# An antibody Fv against a HicA family toxin

The target was a bacterial type II toxin-antitoxin system HicA family toxin: MRMPRDISGSELTKLLNKFGYVSIRQTGSHIRLTTQQNGEHSITIPYHNPLRVGTLSAILADVANHLGFTKDELMRKLFEE

The starting Fv, with heavy chain (HC) and light chain (LC) each numbered sequentially: VH: QVQLQESGPGLVKPSETLSLTCTVSGFSVDSRALHWVRQAPGKGLEWLGVIYSDGDIYYNTPFTSRLTISVDTSKNQFSLKLSSVTAADTAVYYCAREYVNYLEHWGQGTLVTVSS VL: EIVLTQSPDFQSVTPKEKVTITCRASQSVDNELHWYQQKPDQSPKLLIKHASSLQSGIPSRFSGSGSGTDFTLTINSLEAEDAATYYCQQGESDLYTFGQGTKLEIK

Folding the sequences together gives this model.
């Protein structure tokens, strides 16, 4: 799946709710999310619109690794609804 | 809430410039990739170009010398200009909003006729 | 340019029948192949995204399959309101392309 160029931090936060990621802290420049699915895991999402493709790719790789998916599998689960 | 609406003259003379505006609501015009697509009467869909939220623009190859896409964030609009039109440019013109490599929301379309 | 070739161009069909429309890409588009329905005097409407994912609000009689170069849209039990023209579109490239369309008419 081709990496989208116009996903915002807030949109990504909503998408990651599917895997139990919820906001625990928000600062002026980022949102801290945590999940309990497949163990505790926390990530930080920049509050930029849009997320840079490299940043989005890195966040999805980290989430996929935690949940036991490939990045491509995770992307299908998030964007194919 | 997401809406796109095309506007512009319905009639354009040959050799002149076709100019259309898409007014968007329910989102900021610079927050999504936005596309122009056209359809000649009785024909299929023809993709014209895209402007991404970061300002990058891509045109369909046959149109690179004639087509200009631009954004006016203050009016929440994006626009199409197609120069040196002929009867072959007669079509319904659509603006559309992308989500993850497909066109989720479309305007209702506006017919532009190129005739003397 | 990624060329999408649909088959057939036109089909006259009876209600309740299964309809299959194919889309073949000139090079791999992975799963970035999407299907639209267009009724007369209307804008296209998204049916299937990413080859096989049904868009919200679309009836379950519509399904999609395939990856790479060969894709299929299936209407499992055709209804009268399915008379329309169907298009595939690839989003693997920044330069989108559409198939030429398949027109379905009801007998």
């Amino acid at each position: 799946m081709r990496m989208p160029r116009d996903i915002s931090g807030s949109e990504l936060t909503k998408l990651l709710n599917k895997f139990g990621y919820v906001s625990i802290r928000q600062t002026g420049s980022h949102i801290r999310l945590t999940t309990q699915q497949n163990g505790e895991h926390s990530i930080t999402i920049p509050y930029h619109n849009p997320l840079r493709v490299g940043t989005l790719s890195a966040i999805l790789a980290d989430v996929a690794n935690h949940l036991g998916f490939t990045k491509d599998e995770l992307m299908r689960k998030l964007f194919e609804e | 809430q997401v809406q796109l609406q095309e506007s512009g003259p319905g009639l354009v003379k040959p050799s002149e410039t076709l100019s259309l505006t898409c007014t968007v609501s329910g989102f900021s015009v610079d927050s999504r990739a936005l596309h122009w697509v056209r359809q000649a009467p009785g024909k299929g869909l023809e993709w014209l170009g895209v402007i991404y939220s970061d300002g990058d623009i891509y045109y369909n190859t046959p149109f690179t010398s004639r087509l200009t896409i631009s954004v006016d964030t203050s009016k929440n609009q994006f626009s199409l200009k197609l120069s040196s039109v002929t009867a072959a440019d007669t079509a319904v013109y659509y603006c559309a909003r992308e989500y993850v490599n497909y066109l989720e929301h479309w305007g209702q379309g506006t017919l532009v006729t190129v005739s003397s | 340019e990624i060329v999408l070739t649909q088959s057939p161009d036109f089909q006259s069909v009876t209600p309740k029948e299964k309809v299959t429309i194919t889309c073949r890409a000139s090079q791999s588009v992975d799963n970035e192949l999407h299907w639209y329905q267009q009724k007369p005097d209307q804008s296209p409407k998204l049916l299937i995204k990413h080859a096989s994912s049904l868009q919200s609000g679309i009836p379950s009689r519509f399904s999609g399959s395939g990856s790479g170069t060969d894709f299929t849209l299936t209407i499992n039990s055709l209804e009268a309101e399915d008379a329309a023209t169907y298009y595939c579109q690839q989003g693997e490239s920044d330069l989108y392309t559409f198939g030429q369309g398949t027109k379905l008419e009801i007998k």

All structures and outcomes here were predicted by a model, and none was measured.

## The HC loops at target Arg5 and Asp6

Basically, HC R32N with HC A33N pushed predicted binding far downward. In the starting design, HC Arg32 formed a salt bridge with target Glu11 and a hydrogen bond to the backbone of target Asp6, a residue that the HC Ala33 backbone also bonded. The mutant could not be placed reliably, but losing a positive charge beside this acidic patch may have hurt.

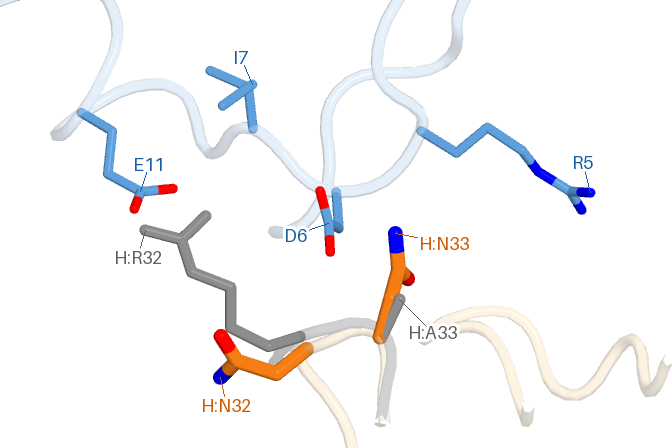
HC A33N and R32N overlaid on the earlier pose near target Arg5, Asp6 and Glu11, with old side chains gray, new ones orange and target residues blue. The close-ups each come from a single predicted structure, whose polar contacts are dashed; the text goes by what most predictions agree on, which may be fewer bonds.

Put simply, HC D54E with HC Y58M made the modelled Fv stick less tightly. HC Glu54 kept the salt bridge to target Arg5, but the longer acid also lay near target Asp6, where repulsion was plausible. HC Tyr58 had only grazed target Arg5, and methionine found no lasting contact. LC hydrogen bonds to target Arg2 and Glu80 were lost too.

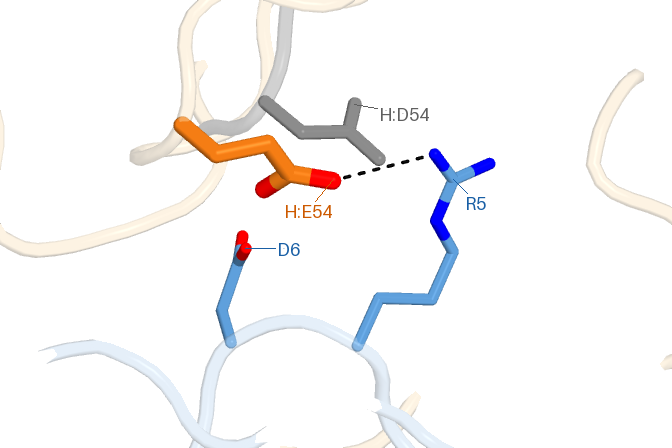
HC D54E beside target Arg5 and Asp6.

HC Y52E with HC Y58F was expected to weaken the complex greatly. HC Tyr52 had rested against target Arg5, with HC Tyr58 at its fringe. Aromatic rings offer arginine a good surface, but without a dependable structure neither mutation could be blamed.

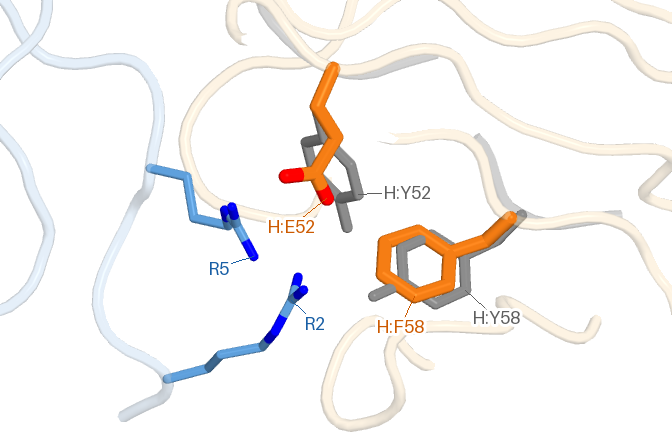
HC Y52E and Y58F near target Arg2 and Arg5.

## The acidic sites at target Asp6, Glu11 and Glu80

HC R32H, LC N31E and LC Y96Q together drove computed binding steeply down. Histidine, mostly neutral, was probably a poor substitute in the salt bridge from HC Arg32 to target Glu11. LC Asn31 had hydrogen-bonded to target Glu80, so an acid there risked repulsion, while LC Tyr96 had only brushed target Arg2. The new contacts were uncertain.

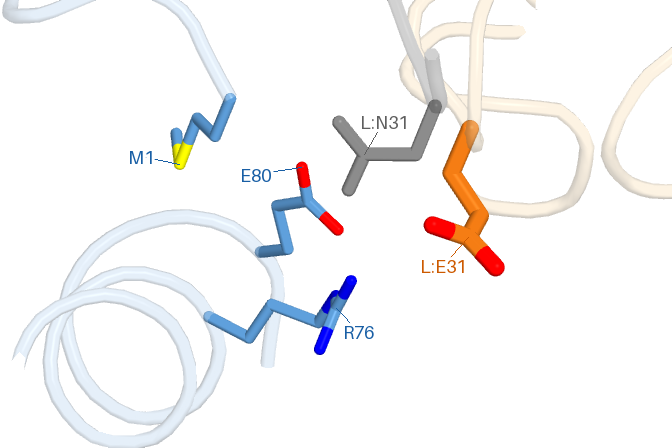
LC N31E with target Met1, Arg76 and Glu80.

With HC S53H, LC N31L and LC S53H, the Fv was predicted to hold the target less tightly. HC Ser53 had sat at the edge of target Arg5, Asp6 and Pro50, and both LC residues had hydrogen-bonded to target Glu80. A leucine side chain cannot make that bond, and the histidines may have been too bulky, although no reliable pose showed this.

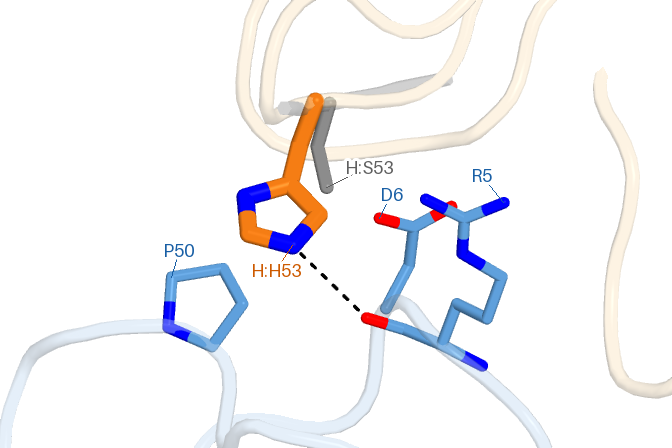
HC S53H among target Arg5, Asp6 and Pro50.

HC A33P with HC Y99R was expected to strengthen the complex greatly, and this mutant replaced the start as the working design. HC Tyr99 had leaned on target Ile7, whereas arginine formed salt bridges with target Asp6 and Glu11. Proline, lacking a backbone NH, gave up the hydrogen bond of HC Ala33 but packed against target Arg5 and Asp6.

Nearby, HC Arg32 traded its bond to the target Asp6 backbone for packing on that residue and a hydrogen bond to target Asn49. HC Tyr52 gained a bond to target Arg2, while LC contacts with target Met1 and Glu80 thinned. Better charge matching was a likely reason for the gain, though neither mutation was tested alone.

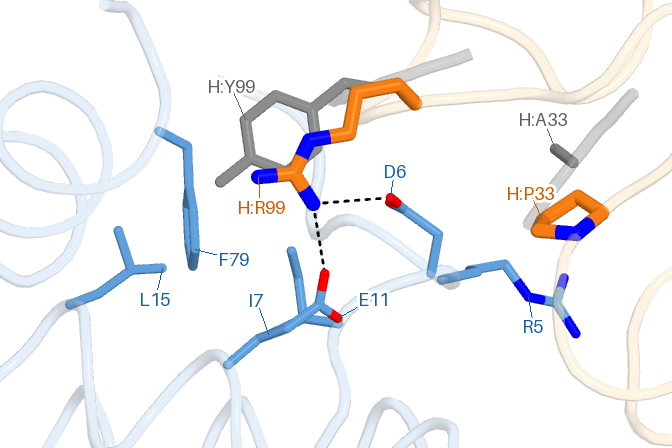
HC Y99R and A33P with target Arg5, Asp6, Ile7 and Glu11.

## The target's N-terminal segment and its flanks

Basically, HC Y52E with LC E32D moved predicted binding downward from the new working design. HC Tyr52 had bonded to target Arg2 and packed on target Arg5, but glutamate scarcely reached either. HC Asp54 and Asp56 also lost their salt bridges to target Arg5. LC Asp32 kept the hydrogen bond to the target Arg2 backbone, while its packing shifted to target Met1.

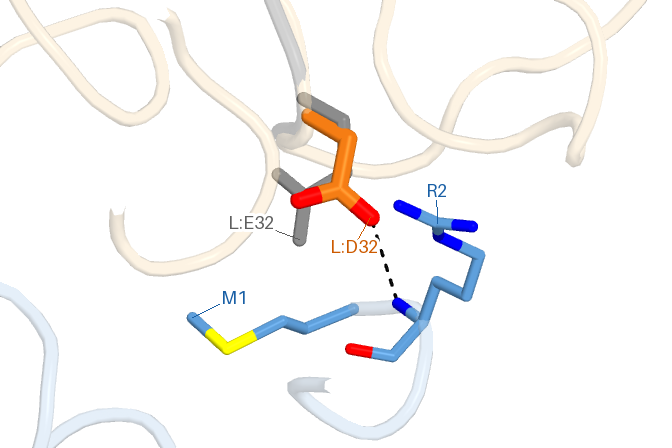
LC E32D beside target Met1 and Arg2.

Put simply, HC D56Y with HC V100N made the modelled grip much looser. HC Asp56 had paired with target Arg5, and HC Val100 had nestled against target Pro4 and Phe79 while its backbone bonded to target Asp6. No trustworthy complex emerged, but a lost charge and a polar amide on a hydrophobic patch were both plausible costs.

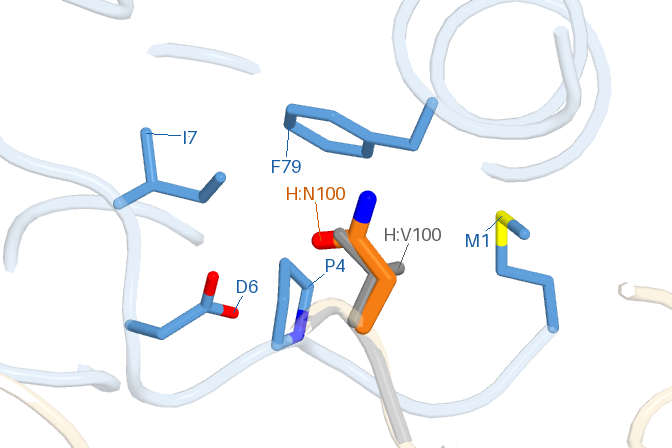
HC V100N overlaid on the earlier pose, with target Pro4, Asp6 and Phe79.

HC Y58K, LC S53K and LC E92W were expected to strengthen the complex, and all three entered the working design. LC Ser53 had bonded to the backbone of target Glu80, whereas lysine packed on that residue and formed a salt bridge with it. LC Glu92 had hardly met target Arg2, but tryptophan lay against target Met1 and Arg2 and bonded to the latter through its backbone. LC Asn31 also picked up target Met1. HC Lys58 had no stable partner, so the LC mutations seemed the likelier contributors.

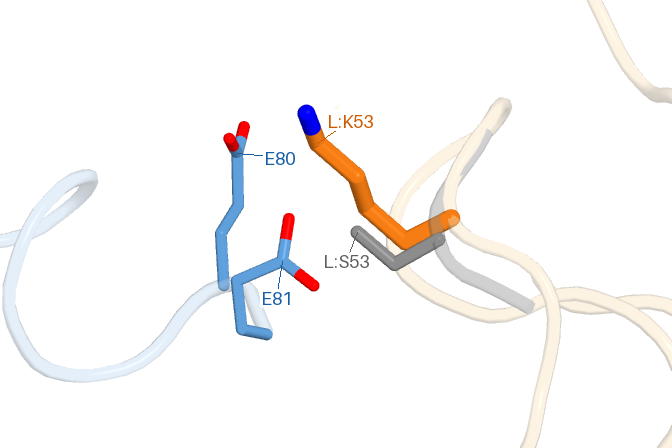
LC S53K beside target Glu80 and Glu81.

HC Y52D with LC E32H sent computed binding sharply downward. The mutations removed the HC ring that lay on target Arg5 and the LC acid that packed on target Arg2 and bonded to its backbone. The mutant's placement was too uncertain to show which mattered.

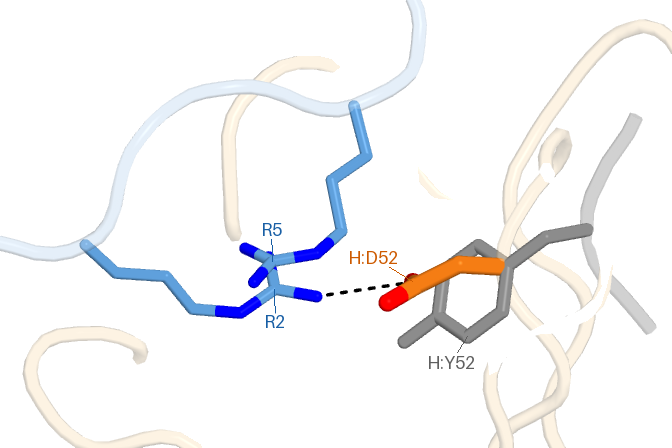
HC Y52D near target Arg2 and Arg5.

HC S31T with HC Y52E made the Fv stick more tightly in the prediction, and both joined the working design. HC Ser31 had skimmed target Pro50, whereas threonine, with its extra methyl group, packed on target Asn49. HC Glu52 gave up the tyrosine's packing on target Arg5 and made only marginal contact. Salt bridges from HC Arg32 to target Glu11 and from HC Asp56 to target Arg5 disappeared, as did LC Asn31 packing on target Met1.

These contacts did not readily explain the gain. Y52E had also appeared in two poorer mutants, so either its effect depended on context or S31T outweighed it.

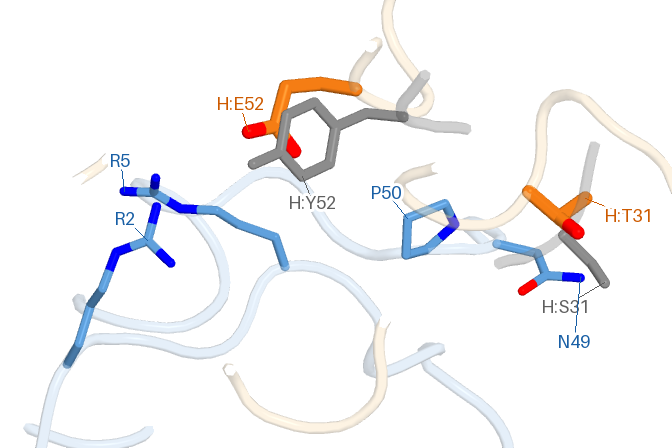
HC Y52E and S31T with target Arg2, Arg5, Asn49 and Pro50.

## Both chains around target Arg2, Asp6 and Glu80

HC R32S, LC N31E and LC Y96W were expected to weaken the complex severely. HC Arg32 had contacted target Asp6 and Asn49, a span probably beyond serine. LC Asn31 had packed on target Arg76 and bonded to target Glu80, so glutamate again risked a charge clash. LC Tyr96 had been peripheral to target Arg2, and none of the new side chains could be located with confidence.

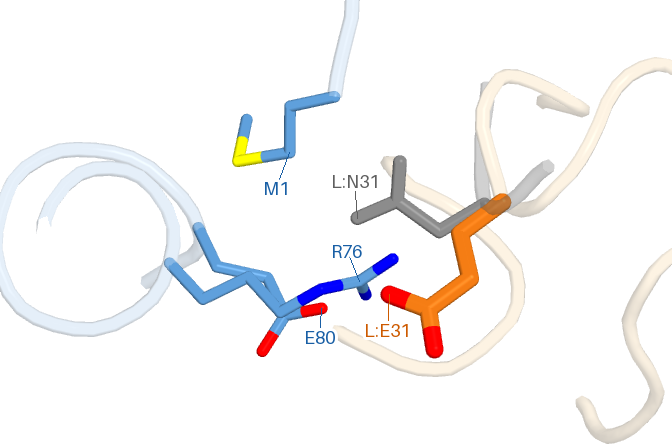
LC N31E overlaid on the earlier pose, with target Met1, Arg76 and Glu80.

Basically, LC H50K with LC D94Y pushed predicted binding far lower. LC His50 had packed against target Met1 and Glu80 and bonded to the latter's backbone, while LC Asp94 formed salt bridges with target Arg2 and Arg5. The pose was unresolved, but tyrosine could not supply that charge, and lysine may have fitted less well than the flat ring.

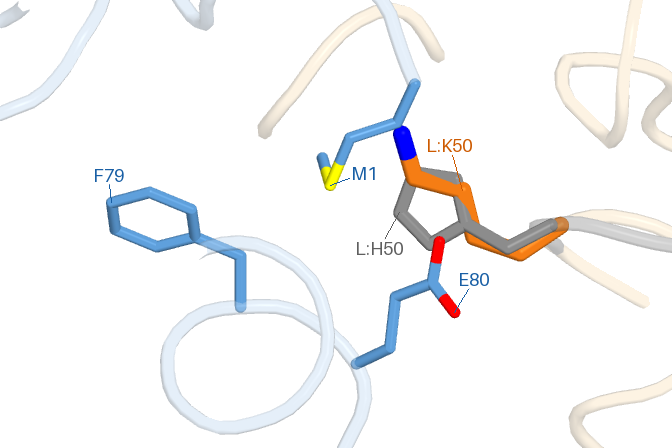
LC H50K with target Met1, Phe79 and Glu80.

HC P33G with LC G91V left the modelled Fv holding on much less tightly. HC Pro33 had pressed against target Arg5 and Asp6, and LC Gly91 had lightly touched target Arg2. Glycine may have loosened the HC loop and valine crowded the LC loop, though there was no reliable structure to check.

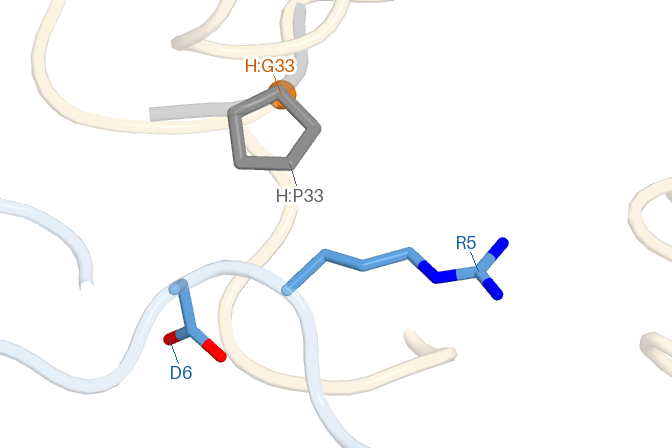
HC P33G overlaid on the earlier pose, beside target Arg5 and Asp6.

HC V100M with LC N31R was expected to weaken the complex. Methionine kept the backbone bond to target Asp6 but left target Pro4 for target Met1, Ile7 and Phe79. LC Arg31 turned the hydrogen bond with target Glu80 into a salt bridge, yet put positive charge beside target Arg76, which lost its pairing with LC Asp30. HC Thr31 and Arg32 also let go of target Asn49. These costs apparently outweighed even a new salt bridge from HC Arg32 to target Asp6.

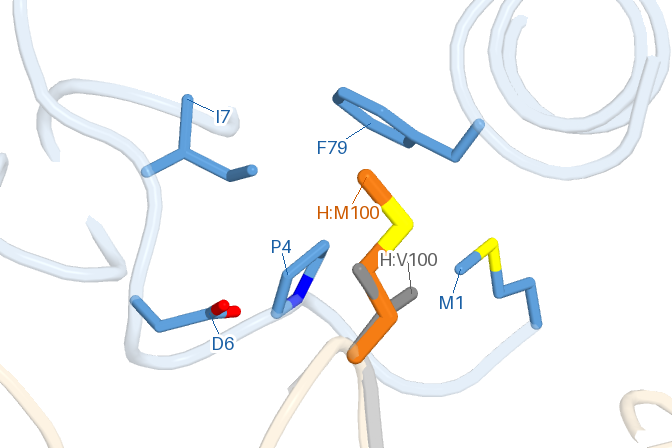
HC V100M among target Met1, Pro4, Ile7 and Phe79.

HC S53K with HC N101T pushed computed binding a long way down. HC Asn101 had packed on target Arg2 and hydrogen-bonded to both its backbone and side chain, a role that the shorter, branched threonine probably could not fill. HC Ser53 had rested on target Pro50, where lysine may have lacked room. The mutant's own contacts remained uncertain.

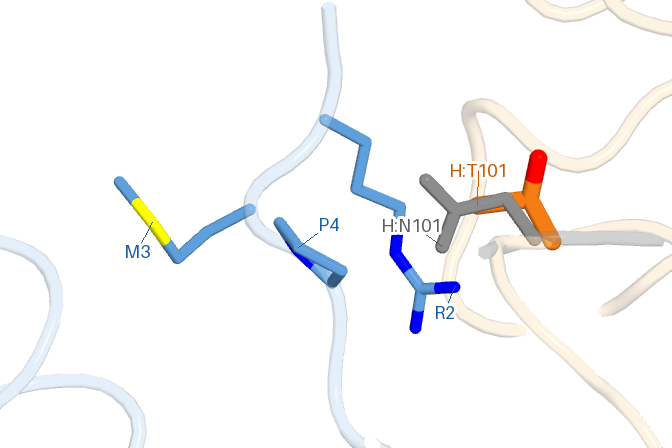
HC N101T beside target Arg2, Met3 and Pro4.

## The whole interface

The best design carried HC S31T, A33P, Y52E, Y58K and Y99R with LC S53K and E92W. Its interface was modelled confidently, and it was predicted to bind far better than the start.

Its sequence was: VH: QVQLQESGPGLVKPSETLSLTCTVSGFSVDTRPLHWVRQAPGKGLEWLGVIESDGDIKYNTPFTSRLTISVDTSKNQFSLKLSSVTAADTAVYYCARERVNYLEHWGQGTLVTVSS VL: EIVLTQSPDFQSVTPKEKVTITCRASQSVDNELHWYQQKPDQSPKLLIKHASKLQSGIPSRFSGSGSGTDFTLTINSLEAEDAATYYCQQGWSDLYTFGQGTKLEIK

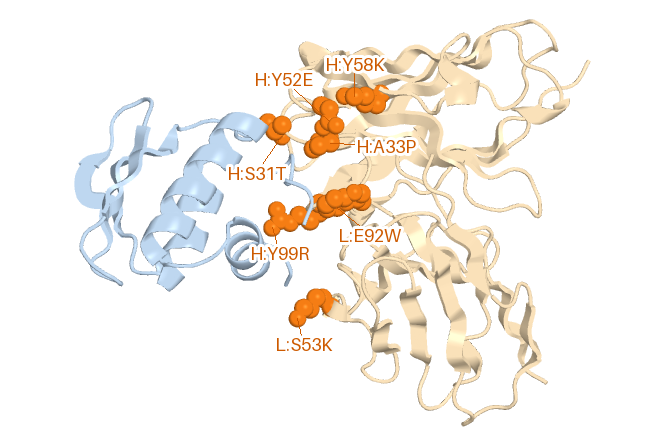
The whole final complex, with the target pale blue, the Fv pale orange and side chains that differ from the start as orange spheres.

The predictions favored matching each of the target's charged patches locally. That meant arginine at HC 99 for target Asp6 and Glu11, lysine at LC 53 for target Glu80 and Glu81 (its eventual salt-bridge partner), and aspartate at LC 94 for target Arg2 and Arg5. They also favored surrounding target Arg2 with hydrogen bonds from HC Asn101 and LC Glu32 and a broad aromatic ring at LC 92. Compact nonpolar side chains, HC Pro33 and Val100, suited the stretch from target Pro4 to Asp6. HC Thr31 and Arg32 held target Asn49, while the polar LC Asn31 and His50 held target Glu80.

The changes to avoid, on these predictions, were replacing HC Arg32, putting a charged or hydrophobic residue at LC 31, enlarging HC Ser53, and making HC Val100 polar or longer. Every mutant combined several mutations, so each preference remained an inference.